# Shaping a nanobody against acyl carrier protein

The target was a bacterial acyl carrier protein: MQKDEILKRMQEMMEELFDIEKEKVTLDAKLYEDLDLDSIDAIDLVVQIQKETKIKVQPEDFKNVRTVADVVDAVYKLTSNESK

The starting nanobody, numbered sequentially along its chain, was: QGQLVESGGGLVQPGGSLRLSCADAGDISSAYYVAWYRQAPGKERELVARIRFDGRIIYADFVKGRFTISRDNAKSTLYLQMNSLKPEDTAMYYCARNDLYEYLDYEEYWGQGTRVTVSA

The two are predicted to dock like this:
Amino acid sequence: MQKDEILKRMQEMMEELFDIEKEKVTLDAKLYEDLDLDSIDAIDLVVQIQKETKIKVQPEDFKNVRTVADVVDAVYKLTSNESK
Amino acid sequence: QGQLVESGGGLVQPGGSLRLSCADAGDISSAYYVAWYRQAPGKERELVARIRFDGRIIYADFVKGRFTISRDNAKSTLYLQMNSLKPEDTAMYYCARNDLYEYLDYEEYWGQGTRVTVSA
Repeated sequence: MQKDEILKRMQEMMEELFDIEKEKVTLDAKLYEDLDLDSIDAIDLVVQIQKETKIKVQPEDFKNVRTVADVVDAVYKLTSNESK
Repeated sequence: QGQLVESGGGLVQPGGSLRLSCADAGDISSAYYVAWYRQAPGKERELVARIRFDGRIIYADFVKGRFTISRDNAKSTLYLQMNSLKPEDTAMYYCARNDLYEYLDYEEYWGQGTRVTVSA
């Protein structure tokens, strides 16, 4: 998937999972500080990413994720490594 | 495992009400989340509502206050109260649960569905 497509899907996911307006889900948005996610919400997000990509996520895949851009990059790497 | 059996579907007129039930043979209180999904003919399956283990509830935008999801842990049953039903609510309705284990291992279980038809 391209990063623009990943961002769009992430905006949909944030609205569906957390009732966060798509307009707030920008690449610069900080997950905890700007979007008010907590650690349980972060688990929900990762579980949903596993469901949609069908790729098992390891803790190190999201180790330093702080922003929406960081999530987009992590998903991009996961989907690029698992595709043929 | 995860044996989910939906019931309560049927034919109803526009504006009518139905209450769907989902009996969980396991312990519904141990689920990470429980949810109702629906799938209309020719469309993709979509979330209707879900309850997360900590009690947080999310409704799809199209619900607009017409449906209420709830659970009864003692009876191990998930419910969907559907009011003000519209023809576009016609679909197969599925109960789902998600169990989350260590290291983000999850299992997803689905019922076989109950049909809801809303027509004049």

All structures and binding outcomes here were predicted by computation, and none was measured in an experiment.

## CDR3 beside the target's Lys51

The first step swapped the binder's Glu108 to Arg, and predicted affinity fell relative to the starting design. Glu108, in CDR3, had formed a salt bridge with the target's Lys51, whereas the variant could not be placed reliably on the target. Arginine probably turned an attraction into a repulsion between positive charges. The starting sequence remained the working design.

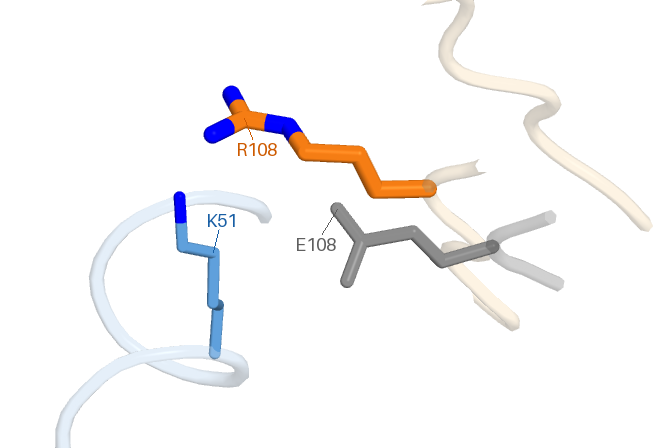
Glu108 to Arg is shown beside the target's Lys51, with the old side chain gray, the new one orange and target residues blue. Here and below, any dashes link polar atoms that lie close in one sampled model; the discussion ignores those that don't recur across predictions.

The next swap, Tyr106 to Val in CDR3, was predicted to make binding neither stronger nor weaker. The tyrosine had rested against the target's Lys51. The variant's position on the target was uncertain, so contacts could not explain why a smaller side chain was tolerated. Tyr106 stayed.

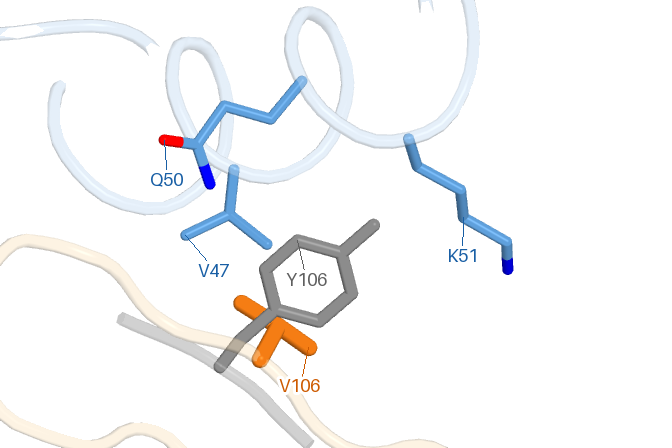
Tyr106 to Val is shown with the target's Val47, Gln50 and Lys51.

## CDR1 and CDR2 along the target's helix

With Tyr32 swapped to Leu in CDR1, the binder's predicted grip was tighter than before. Tyrosine had lain against the target's Asp44 and hydrogen-bonded to it, while leucine met Val47 on the same helix. In the binder's CDR3, Tyr106 gained contact with the target's Gln50, and Leu100 left Val47. Pairing two nonpolar side chains may have been worth more than a hydrogen bond that competed with water. Leu32 entered the working design.

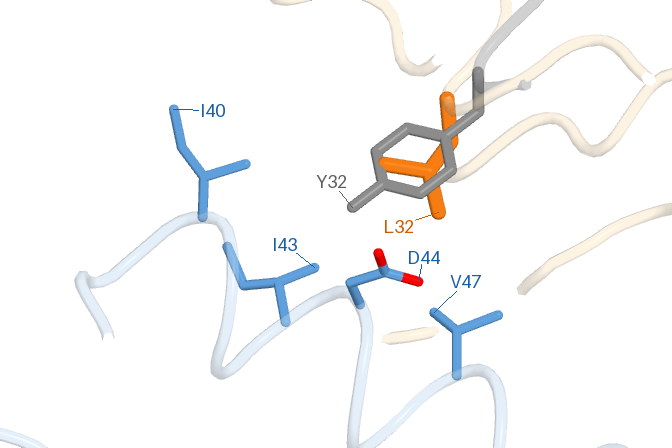
Tyr32 to Leu is shown with the target's Ile40, Ile43, Asp44 and Val47.

Swapping Phe53 to Ile in CDR2 was predicted to stabilize the complex. The ring had leaned on the target's Ile40, yet isoleucine made no lasting contact of its own. Instead, the binder's Leu100 settled against the target's Ile43. The benefit may therefore have been indirect, arising from how the loops sat on the helix. Ile53 was carried forward.

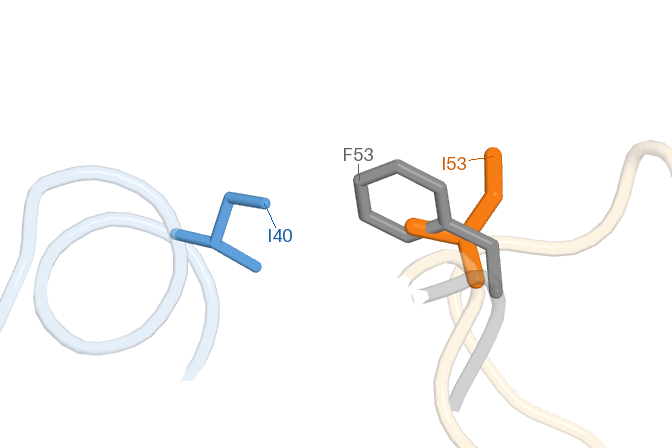
Phe53 to Ile is shown with the target's Ile40.

In the model, Leu32 to Val appeared to leave the nanobody far worse at binding. Leucine had reached the target's Val47, but with valine no dependable binding arrangement emerged. Valine is also nonpolar, though shorter and branched nearer the backbone, which suggested that this position needed reach as well as hydrophobicity. The working design kept Leu32.

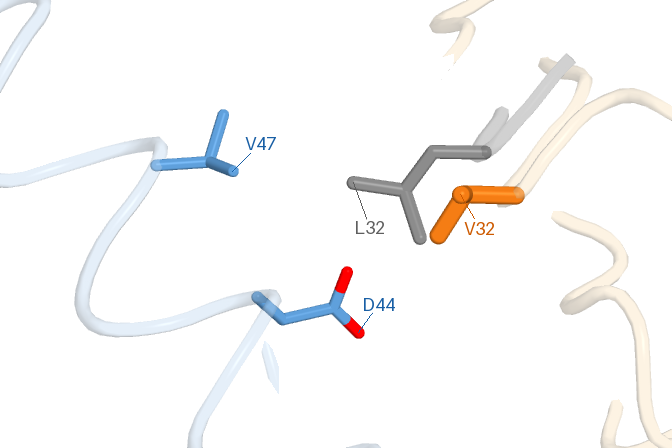
Leu32 to Val is shown with the target's Asp44 and Val47.

## CDR3 and the neighboring loops

The next step combined Ile58 to Tyr, Leu100 to Ile and Glu108 to Gln, and predicted binding deteriorated sharply. Before the swaps, Ile58 in CDR2 had touched the target's Leu17, while Leu100 and Glu108 in CDR3 had engaged its Ile43 and Lys51, respectively. The variant had no well-defined placement. Glutamine lacks the charge for a salt bridge, and the other swaps reshaped nonpolar side chains, but their separate costs could not be told apart. None was kept.

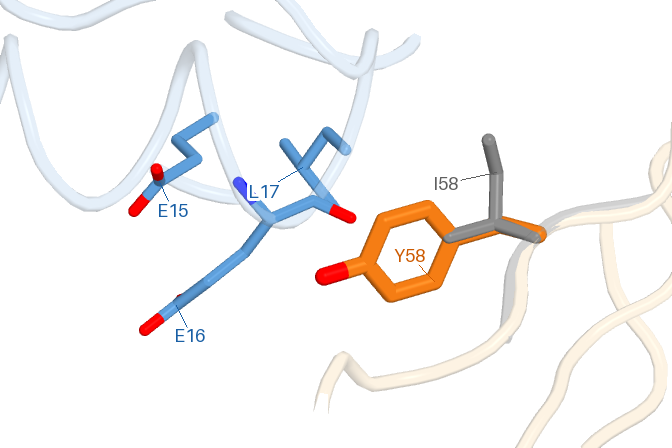
Ile58 to Tyr, laid onto the earlier design's pose, is shown with the target's Glu15, Glu16 and Leu17.

Next came Tyr103 to Val in CDR3, which greatly lowered predicted affinity relative to the working design. The backbone of Tyr103 had hydrogen-bonded to the target's Lys56. Valine instead sat against the target's Pro59, and the binder's Leu100 lost its hold on the target's Ile43. The loop may have shifted, though these contacts alone did not explain so large a drop. Tyr103 stayed.

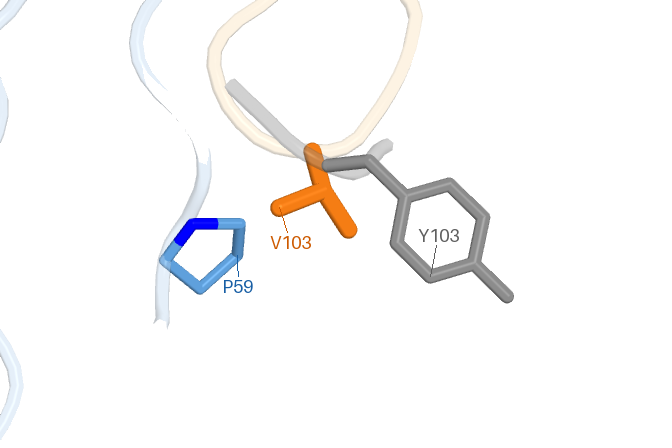
Tyr103 to Val is shown with the target's Pro59.

The expected effect of Leu104 to Gly was binding of about the same strength. Leucine had nestled against the target's Val46 and Pro59, and its backbone had hydrogen-bonded to the target's Gln50. Glycine kept only that bond, and the binder's Tyr103 lost its backbone bond to the target's Lys56. Apparently neither the leucine side chain nor that neighboring bond was essential here. With nothing gained, Leu104 was retained.

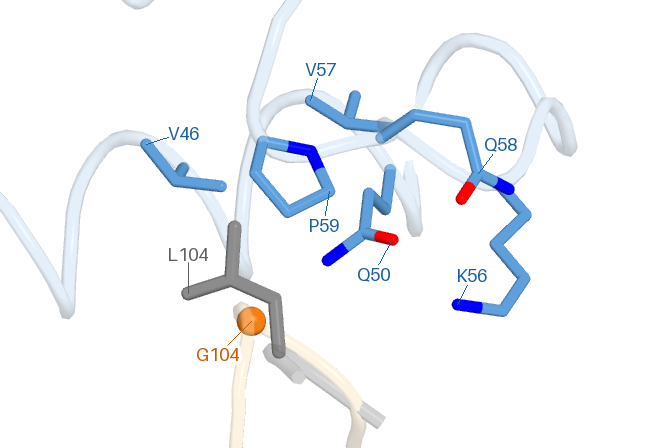
Leu104 to Gly is shown with the target's Val46, Gln50, Lys56 and Pro59.

A variant carrying Leu32 to Arg, Tyr33 to Phe and Leu104 to Gln had a much looser predicted grip. It could not be positioned with confidence, leaving only the old contacts as clues. Arginine brought charge to the site facing the target's Val47, phenylalanine lacked the hydroxyl for bonding to its Lys51, and glutamine put a polar group where leucine had met its Val46 and Pro59. Any of these could have contributed, and all were discarded.

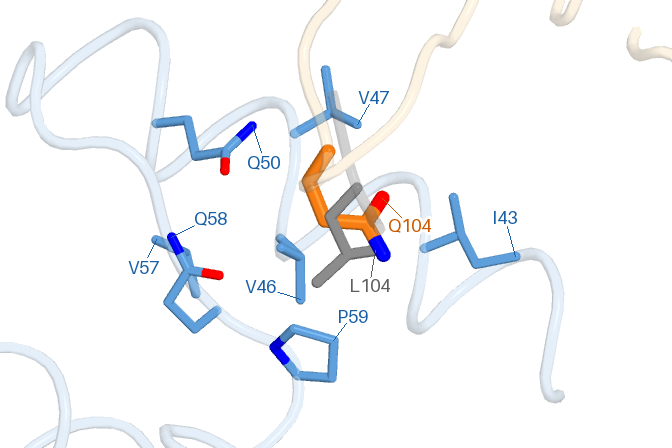
Leu104 to Gln is shown with the target's Ile43, Val46, Val47, Gln50 and Pro59.

Together, Leu32 to Phe, Asn98 to Leu and Tyr103 to Pro stabilized the modelled complex. Where Leu32 had met the target's Val47, Phe32 spread across Ile40, Ile43 and Asp44. Leu98 now covered Val47, whereas asparagine had only grazed it and the target's Lys51. Pro103 rested on the target's Pro59 in place of the backbone bond to Lys56.

Some packing was lost, between the binder's Arg52, Leu100 and Tyr106 and the target's Asp44, Ile43 and Gln50, respectively. Broader nonpolar coverage of the helix plausibly outweighed this, although no single swap could be credited. Val103 had also reached Pro59 and fared poorly, so that contact alone was an unlikely explanation. All three swaps joined the working design.

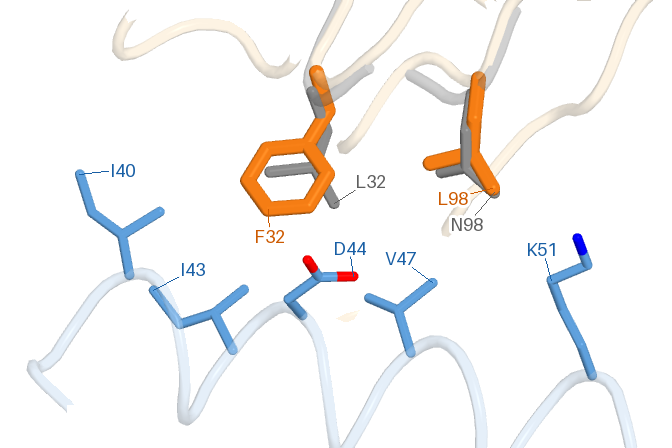
Leu32 to Phe and Asn98 to Leu are shown with the target's Ile40, Ile43, Asp44, Val47 and Lys51.

## Around the target's Asp41 and Asp44

In the model, Arg50 to Glu in CDR2 appeared to leave the nanobody much worse at binding. Arg50 had formed a salt bridge with the target's Asp44, and the variant found no convincing fit. Reversing the charge presumably set two carboxylates against each other. Arg50 stayed.

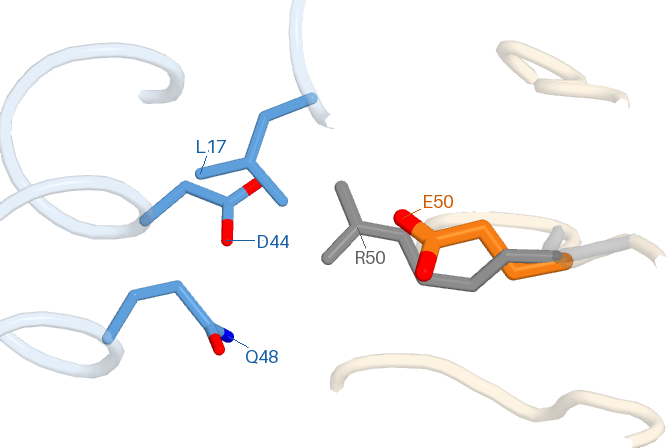
Arg50 to Glu, laid onto the earlier design's pose, is shown with the target's Leu17, Asp44 and Gln48.

Another step joined Phe32 to Tyr, Ile57 to Thr and Pro103 to Tyr, and predicted binding deteriorated against the working design. Tyr32 still lay against the target's Ile43 and Asp44, but traded packing on Ile40 for hydrogen bonding to the helix backbone. Tyr103 exchanged contact with the target's Pro59 for the backbone bond to Lys56, and the binder's Tyr106 lost contact with the target's Val47. Binder position 57 had no lasting partner in either form. The added hydrogen bonds perhaps failed to repay the lost nonpolar contact, but no swap was isolated, and none was adopted.

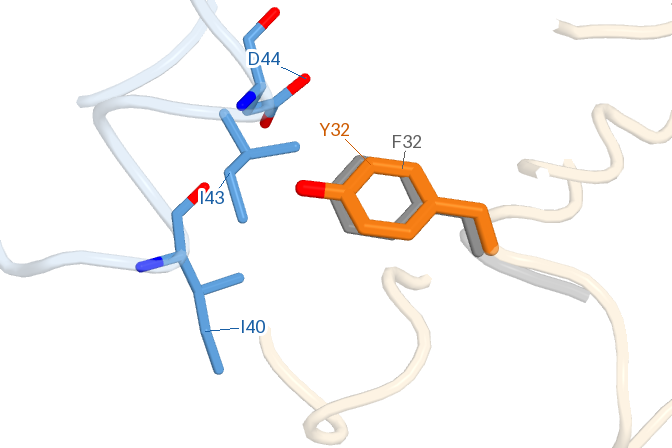
Phe32 to Tyr is shown with the target's Ile40, Ile43 and Asp44.

Then came Arg52 to Tyr in CDR2, which lowered predicted affinity steeply. Arginine had lain along the target's Ile40 and Asp41 and formed salt bridges with Asp41 and Asp44. Tyrosine only touched and hydrogen-bonded to Asp44. The binder's Arg56 also lost its bond to the backbone of the target's Phe18, while Tyr33 gained one to the target's Gln48. A neutral ring seemingly could not replace a positive charge shared between two aspartates, and Arg52 was kept.

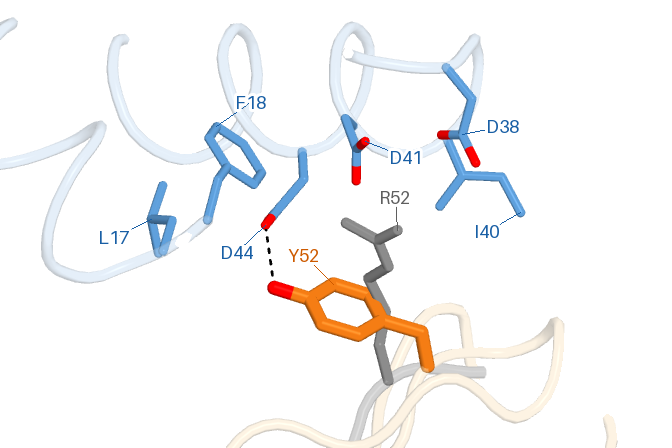
Arg52 to Tyr is shown with the target's Phe18, Ile40, Asp41 and Asp44.

## CDR2 near the target's Leu17

The predicted effect of Ile58 to Trp was weaker binding. Tryptophan preserved isoleucine's contact with the target's Leu17 and added a hydrogen bond to that residue's backbone. The binder's Tyr37 gained a hydrogen bond to the target's Lys51, Tyr106 met the target's Gln50, and the binder's Asp61 no longer sat near the like charge of the target's Glu15. These changes looked favorable and did not explain the result. Ile58 stayed.

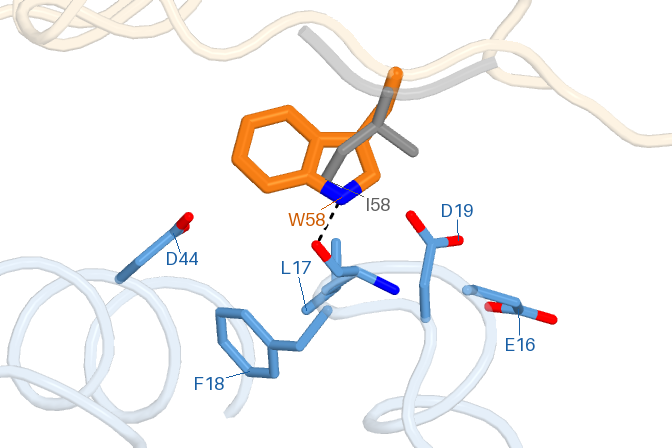
Ile58 to Trp is shown with the target's Glu16, Leu17, Phe18 and Asp19.

The predicted grip of the Ile58 to Lys variant was no tighter or looser than before. Lysine left the target's Leu17 to lie along Glu16 and Asp19, forming a salt bridge with the latter, and the binder's Tyr106 again met the target's Gln50. The new charge pair may simply have offset the lost nonpolar contact. The working design was unchanged.

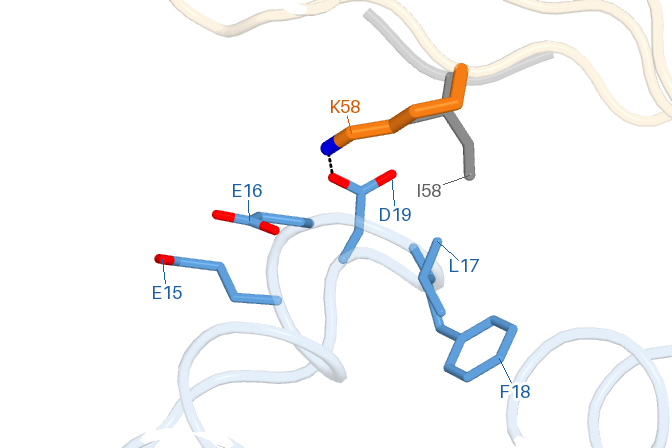
Ile58 to Lys is shown with the target's Glu15, Glu16, Leu17 and Asp19.

Swapping Arg50 to His was predicted to destabilize the complex severely. Histidine, shorter and mostly uncharged, lost the salt bridge to the target's Asp44 and found no steady partner. The binder's Tyr106 gained contact with the target's Gln50, and Asp61 was no longer close to the target's Glu15, but neither change compensated. Alongside the glutamate result, this suggested that position 50 needed a long, positive side chain. Arg50 was retained.

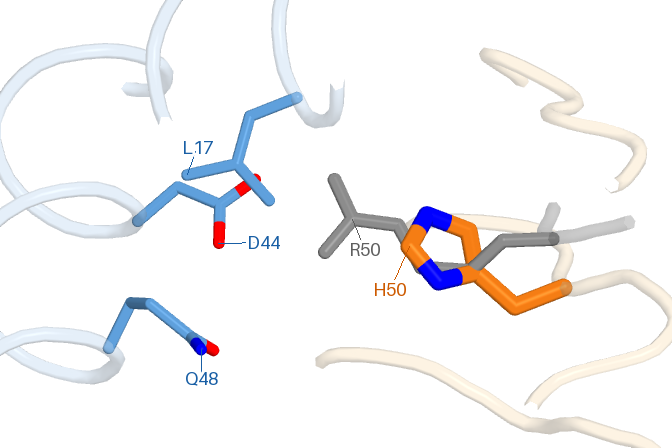
Arg50 to His is shown with the target's Leu17, Asp44 and Gln48.

## The whole interface

The best design overall carried Phe32, Ile53, Leu98 and Pro103. It was predicted to bind far better than the start, with moderate confidence in its modelled interface.

Its sequence was: QGQLVESGGGLVQPGGSLRLSCADAGDISSAFYVAWYRQAPGKERELVARIRIDGRIIYADFVKGRFTISRDNAKSTLYLQMNSLKPEDTAMYYCARLDLYEPLDYEEYWGQGTRVTVSA

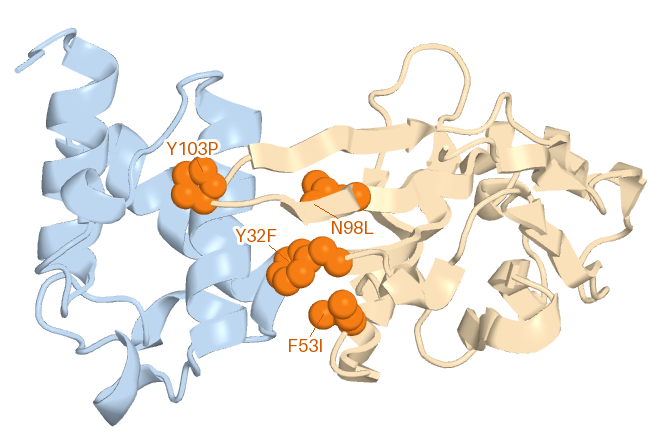
The final complex is shown with the target pale blue, the binder pale orange and side chains that differ from the start as orange spheres.

The predictions favored complementary charges around a nonpolar center. The binder's Arg50, Arg52 and Arg56 met the target's Asp41 and Asp44, with the clearest evidence for arginine at positions 50 and 52. Its Asp105 and Glu108 paired with the target's Lys56 and Lys51, and Tyr33 hydrogen-bonded to Lys51. Over the target's Ile40, Ile43 and Val47, the favored binder side chains were sizable and hydrophobic: Phe32 and Leu98, introduced together with Pro103. Isoleucine was preferred to phenylalanine at binder position 53, while position 58 tolerated lysine, and positions 104 and 106 tolerated smaller residues in earlier designs.

The predictions argued against replacing Arg50 or Arg52 with neutral residues, reversing the charge at binder positions 50 or 108, placing valine at 32 or 103, or enlarging 58 to tryptophan. They favored keeping the salt bridges and covering the helix's nonpolar face over simply adding hydrogen bonds.